The target is a bacterial MaoC-like domain-containing protein.

Target sequence: MASSLDAPKAVGFTDTLYFEDVPLQSVFTSSGRTITEADVTTFAGLSGDYNMLHVDEEFASQTPFGGRIAHGLLILSIASGLTTRLPVLTALQPSLLGMTSVSCSWPAPTKIGDTIRVDLTFESAKLTRSGSRGIVTERRVALNQAGAVVLDSQWELLVARRPENRP

Starting antibody Fv, with heavy and light chains each numbered sequentially: VH: QVQLQQSGPEVVKPGASVKMSCKASGYTFTDQLMHWVRQKPGQGLDWIGYIYPKNGDTDYDEKFKGKATLTSDTSTSTAYMELSSLRSEDTAVYYCARVDTKILLISGFGYWGQGTLVTVSS VL: DIVMTQSPDSLAVSLGERVTMNCKSSQSLRLLDYLPDVLAWYQQKPGQSPKLLIYWGSTRESGVPDRFSGSGSGTDFTLTISSVQAEDVAVYYCQQDKGDITFGGGTKLEIK

Predicted complex (target, then binder):
């Protein structure tokens, strides 16, 4: 464009969301992500976690799992990535002040070849007493292709209020 | 040009009630909590409570529950505080205040009214 | 409730002197390790409303002269005036915003 001065106005999910905009009780579902051998091998290299359950098929096939399983922390990391690209979280990113805690469990293992999807729910949103910021609690649940829960997590975030009009 | 303009001084007798006002301008009244703070003569600052004009929600410090009642009128952009069963120890300057939200987070009250002196005397 | 304790209660100094006053909280005011403390300082000149001076423990509000600085972290905070001016005669209050809202008792600054 010879001018570039006429950028189109954003509509919908391209707008920044603030504490006031958090859509309580709505469920947002990510795309699916197949967990590959490359994912597990790369995470072992990145993390240094070469436990035989993740890297030795002969050993792992002798366990009740029947084969190698993905690291629990790999599944948490991939679930984070799947939800980060949801339009609602992309729109909230500029207002995120920080994450105060994550708690999680892995009710079922994830095997190489499994496909996971993440359901994100905003469970609560409360202003601090001053009203300068908000506390948002999210639940993120990863399910495999069989509907089993492979990750159940709760995320506590500090989120900014909408700024007053400023230059 | 956020401005908080408070009502004038009050002289009242023990046992009476008083209702004071804080008129806001220069911002969207319903978007911000309005806080109230007491300062007894020669003493420090005590947080009383807030009202959220958007929905009428209030919260109070425990020692002001039953003493202070916070209301607002969105059509006039005015917050009100009523103090009941006044005693001589309620003699104080009462301020309205709000936080500054120009930057993502400012920890503190950036805007204050000029204060309303309430004198309780027999 | 987080208790805020200021010291000293008052002090008197000559013009141009450096002044330090302290604020202690009964709990850490850190929200997260990488976020600032939720601690503010106010100046209240005689007959006036409080004026926000410092927020986040050390960040000056717009229009506040460079001679004012905040320092400290966690539970111990300091307001410093590097060269006291006549117009700095005031009571100075600290205030926390971690969960509830509480103020310190104040430090009164006078000129000798």

All structures and changes in binding described here are computed predictions rather than measurements.

The first step changes heavy Asp31 to Ile and light Asp100 to Glu, and is predicted to weaken binding greatly relative to the starting design, which remains the baseline. Heavy Asp31 hydrogen-bonds to target Arg161 through its backbone, while light Asp100 only grazes target Arg129. Ile could in principle keep a backbone bond, and the variant has no reliable bound model, so the contacts leave the loss unexplained.

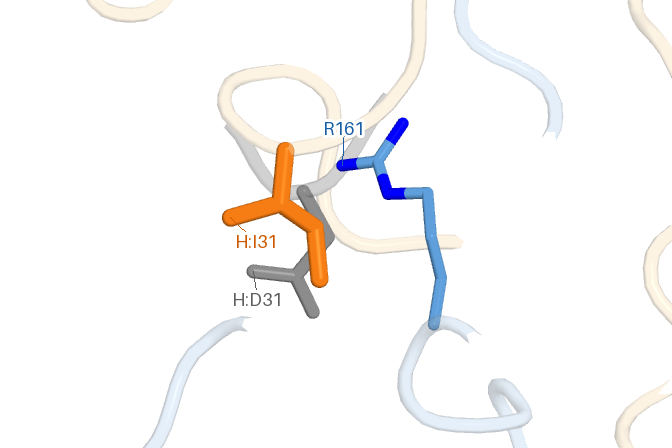
Heavy Asp31 to Ile beside target Arg161, with the old side chain in gray, the new one in orange and the target in blue. Throughout, dashed lines are the polar contacts of just the one model drawn; the description keeps to bonds found in a majority of the models.

Changing heavy Tyr50 to Phe and light Leu31 to Phe is predicted to diminish binding sharply. In the baseline, heavy Tyr50 rests against target Arg129 and light Leu31 against target Arg133. One substitution removes a hydroxyl and the other adds a rigid ring. Either might disturb packing beside an arginine, but the new arrangement is too uncertain to tell.

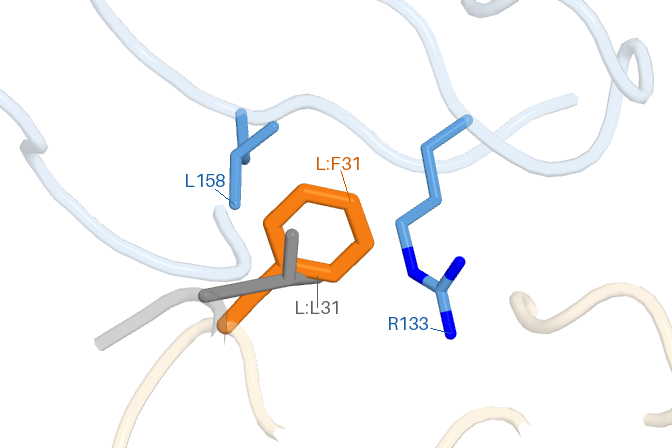
Light Leu31 to Phe, with target Arg133 and Leu158.

With light Leu35 to Phe and light Asp100 to Arg, binding is predicted to weaken greatly. Both original contacts are marginal: light Leu35 brushes target Leu97 and Leu158, and light Asp100 brushes target Arg129. Repulsion between two arginines is a plausible cause, though no dependable structure supports it and the bulkier Phe may contribute.

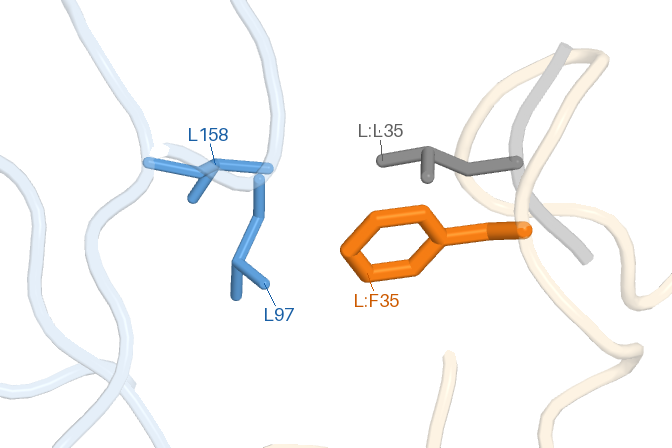
Light Leu35 to Phe, with target Leu97 and Leu158.

The next step, heavy Leu33 to Ala with light Tyr34 to Asn, is predicted to diminish binding severely. Heavy Leu33 lies against target Gly131, while light Tyr34 covers target Gly98 and hydrogen-bonds to the backbone of Met99. The variant cannot be placed with confidence, but glycine offers no side chain to meet a partner, so shorter binder residues may fail to reach.

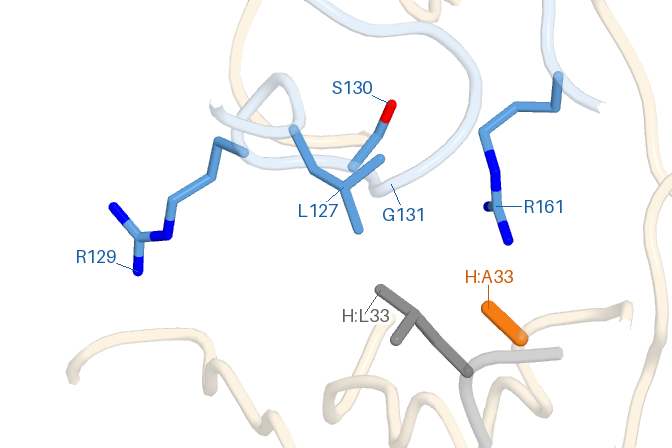
Heavy Leu33 to Ala, near target Leu127, Ser130 and Gly131.

Together, heavy Asp59 to Glu, heavy Asp100 to Tyr and heavy Thr101 to Phe are predicted to weaken binding greatly. Heavy Asp59 forms a salt bridge with target Arg129. Heavy Asp100 forms another with target Arg166, although it sits near the like charge of target Glu164, to which heavy Thr101 hydrogen-bonds. No trustworthy structure emerges, but trading polar partners for two rings may cost more than relieving that repulsion gains.

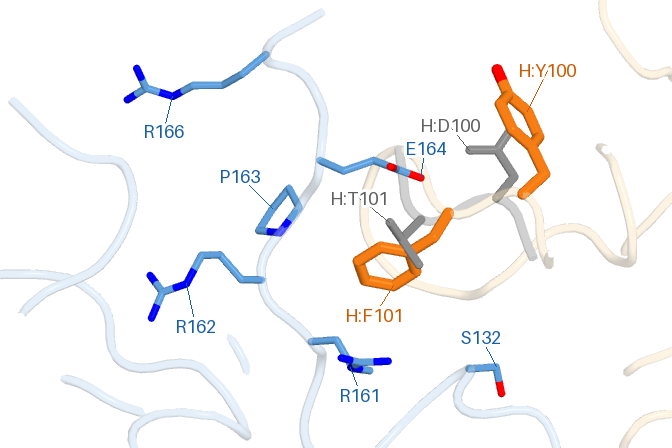
Heavy Thr101 to Phe and heavy Asp100 to Tyr, near target Pro163, Glu164 and Arg166.

Heavy Tyr50 to Ile, paired with light Lys98 to Ala, is predicted to diminish binding. The pair removes the ring that lies against target Arg129 and shortens a residue whose backbone bonds to target Arg133. Since Ala retains that backbone, the lost ring is the readier explanation, but the substitutions are not separated and their new contacts are uncertain.

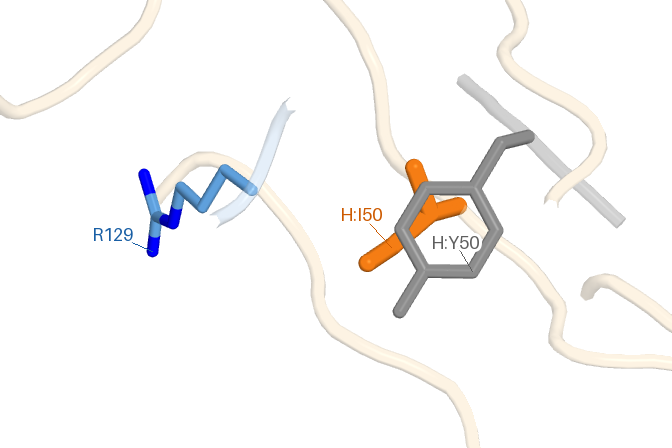
Heavy Tyr50 to Ile, beside target Arg129.

Substituting heavy Asp59 to Glu and light Leu35 to Glu is predicted to weaken binding sharply. The first lengthens the acid that pairs with target Arg129, and the second puts a charge where Leu lightly met target Leu97 and Leu158. A distorted salt bridge or an acid in hydrophobic surroundings could be responsible; no reliable model distinguishes them. The starting design is still the baseline.

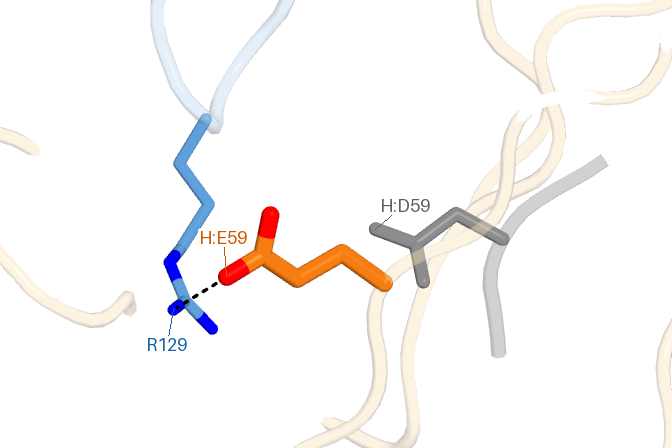
Heavy Asp59 to Glu, beside target Arg129.

In CDR-H3, heavy Lys102 to Ser with heavy Ile106 to Gly is predicted to strengthen binding, and this variant becomes the baseline. Heavy Lys102 presses against target Arg166, bringing two positive charges together. Ser keeps the contact without the charge, which plausibly helps. Heavy residue 106 only skims target Ser132 as either Ile or Gly, but glycine's backbone freedom may also contribute.

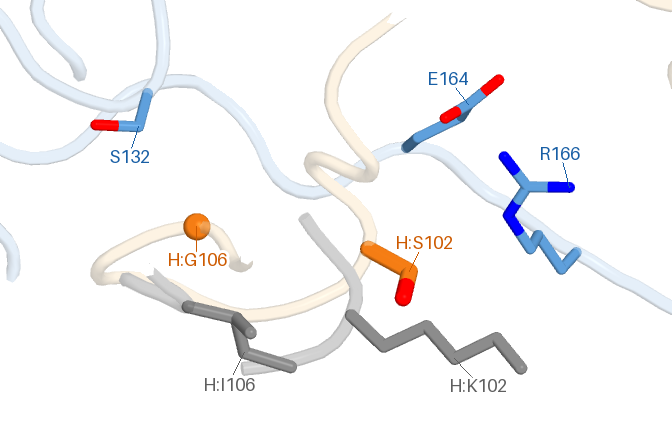
Heavy Lys102 to Ser and heavy Ile106 to Gly, with target Ser132, Glu164 and Arg166.

Heavy Val99 to Ile and heavy Ile103 to Val are together predicted to boost binding, and both are carried forward. Heavy Ile99 meets target Ser130 and Ser132 as Val does, with one more carbon to fill space. Heavy residue 103 has no persistent target contact in either form. Elsewhere, heavy Leu105 gains packing against target Arg133, and light Glu61 gains a salt bridge with target Arg166, suggesting a better fit that extends beyond the substituted sites.

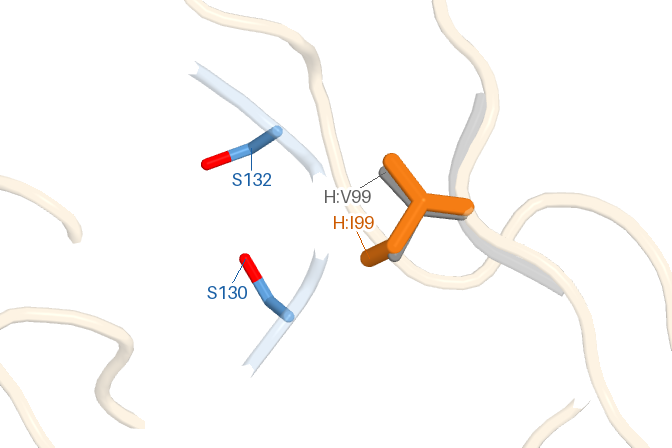
Heavy Val99 to Ile, with target Ser130 and Ser132.

The following step combines heavy His35 to Glu, heavy Val103 to His and light Ile101 to Glu. It is predicted to strengthen binding and supplies the new baseline. Heavy Glu35 stays against target Ser130 but lacks the histidine's hydrogen bond to that residue's backbone. Light Glu101 also keeps contact with target Ser130 while giving up packing on Arg129, and heavy His103 just reaches target Arg166.

These local changes hardly explain the gain. Nearby, however, heavy Gly106 forms a backbone-to-backbone hydrogen bond with target Ser132, heavy Ile99 extends its contact to target Gly131, and heavy Phe109 meets target Ser130. The target loop may be seated more snugly, and the added acids may suit its flanking arginines.

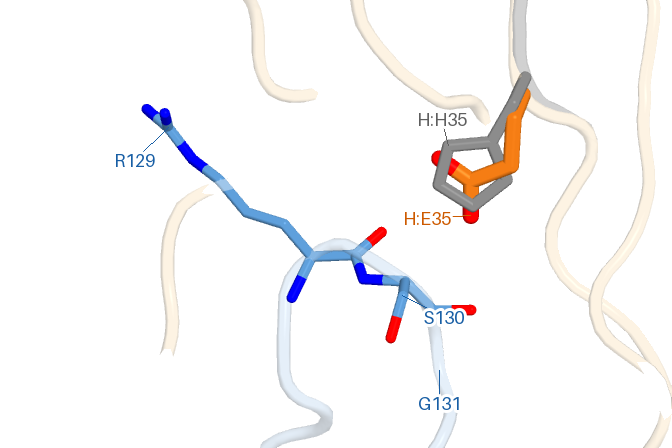
Heavy His35 to Glu, with target Arg129, Ser130 and Gly131.

From this baseline, light Leu31 to Asn with light Asp97 to Glu is predicted to diminish binding greatly, and is not kept. Light Asn31 retains contact with target Leu158 and replaces packing on target Arg133 with a hydrogen bond. Light Asp97 hydrogen-bonds to target Ser130 and Ser132 and forms a salt bridge with Arg133. Glu loses these interactions, leaving its backbone bond to Arg133 and simple packing on Ser130, so its extra methylene probably misplaces the carboxylate. The backbone bonds from heavy Tyr60 to target Arg129 and heavy Gly106 to target Ser132 also disappear, and new bonds from light Glu101 to target Ser130 apparently do not compensate.

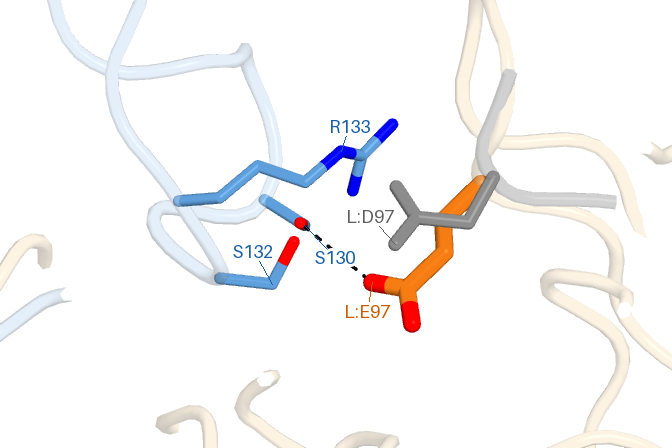
Light Asp97 to Glu, with target Ser130, Ser132 and Arg133.

When heavy Ser102 to Lys accompanies light Asp97 to Glu, binding is predicted to weaken sharply, and the baseline stands. Heavy Lys102 gives up the serine's contact with target Arg166 and merely grazes Pro163 and Glu164. Light Glu97 keeps only its backbone bond to target Arg133. The loss of the same polar network in both Glu variants suggests that Asp has the length this site needs, although neither tests it alone.

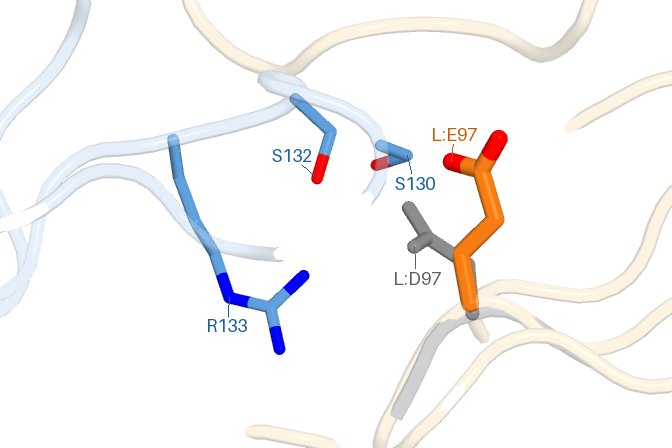
Light Asp97 to Glu in this variant, beside target Ser130, Ser132 and Arg133.

Heavy Ile99 to Lys, heavy Ser102 to Lys and heavy Leu104 to Ile are jointly predicted to diminish binding severely, and are dropped. Heavy Lys99 exchanges packing along target Ser130, Gly131 and Ser132 for a hydrogen bond to Ser132. Heavy residue 102 shifts from target Arg166 to Glu164, while heavy Ile104 keeps the contacts with target Ala160 and Pro163 and adds Ser95. Despite some new packing elsewhere, heavy Gln32, Glu35 and Trp47 lose their contacts with target Arg161, Ser130 and Arg129, respectively. Added positive charge probably suits this arginine-rich surface poorly.

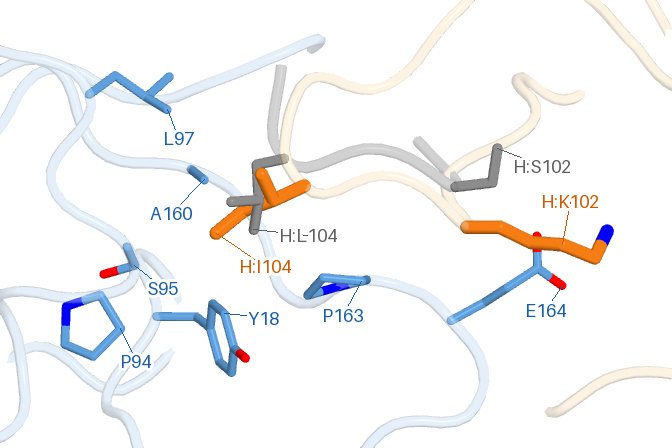
Heavy Leu104 to Ile and heavy Ser102 to Lys, near target Ser95, Ala160, Pro163 and Glu164.

Changing heavy Asp59 to Trp and light Lys98 to Trp is predicted to weaken binding greatly, leaving the baseline unchanged. Trp cannot reproduce the salt bridge from heavy Asp59 to target Arg129, and its bulk might disturb the backbone bond from light residue 98 to target Arg133. Both explanations are inferences, as the variant has no credible bound arrangement.

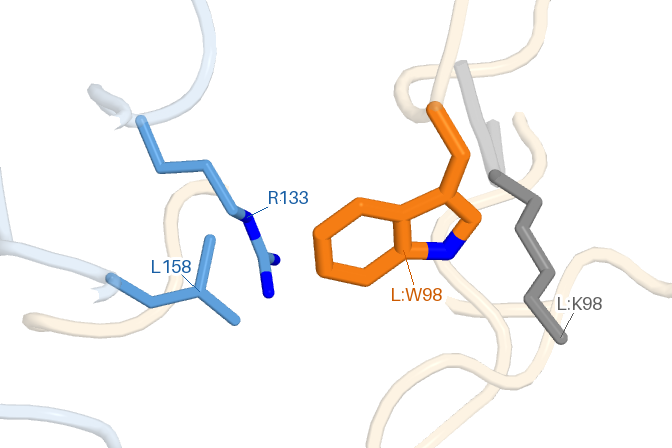
Light Lys98 to Trp, with target Arg133 and Leu158.

The best design overall carries heavy Glu35, Ile99, Ser102, His103 and Gly106, together with light Glu101. These substitutions are predicted to strengthen binding greatly over the start, and the interface is modelled with moderate confidence.

Final sequence: VH: QVQLQQSGPEVVKPGASVKMSCKASGYTFTDQLMEWVRQKPGQGLDWIGYIYPKNGDTDYDEKFKGKATLTSDTSTSTAYMELSSLRSEDTAVYYCARIDTSHLLGSGFGYWGQGTLVTVSS VL: DIVMTQSPDSLAVSLGERVTMNCKSSQSLRLLDYLPDVLAWYQQKPGQSPKLLIYWGSTRESGVPDRFSGSGSGTDFTLTISSVQAEDVAVYYCQQDKGDETFGGGTKLEIK

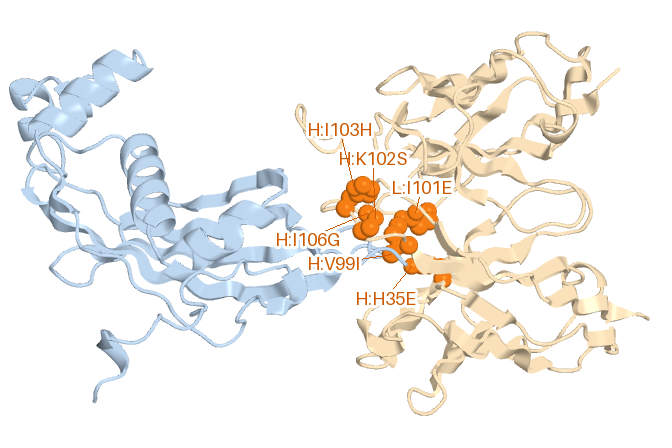
The whole final complex, with the target in pale blue, the binder in pale orange and side chains that differ from the start as orange spheres.

The predictions favor a binder that closely surrounds the target loop from Arg129 to Arg133. Short acids at heavy 59 and light 97 pair with its arginines, and light Asp97 also bonds to both serines. Aromatic heavy Trp47 and Tyr50 lie against target Arg129, aliphatic heavy Leu33, Ile99 and Leu105 pack along the loop, and heavy Gly106 bonds to its backbone. Glu at heavy 35 and light 101 is favored as part of a combination.

Along the target stretch from Arg161 to Arg166, the models favor polar partners: heavy Gln32 for Arg161, heavy Arg98 and Thr101 for Glu164, and a small neutral residue at heavy 102 beside Arg166. Light Leu32, Tyr34 and Leu35 supply hydrophobic cover for target Leu97 and Gly98. Because every step changes several residues, rules for single positions remain tentative. The predictions argue against lengthening or replacing the two short acids, placing Lys at heavy 99 or 102, shrinking the residues that cover target glycines, and putting bulky rings in place of polar contacts.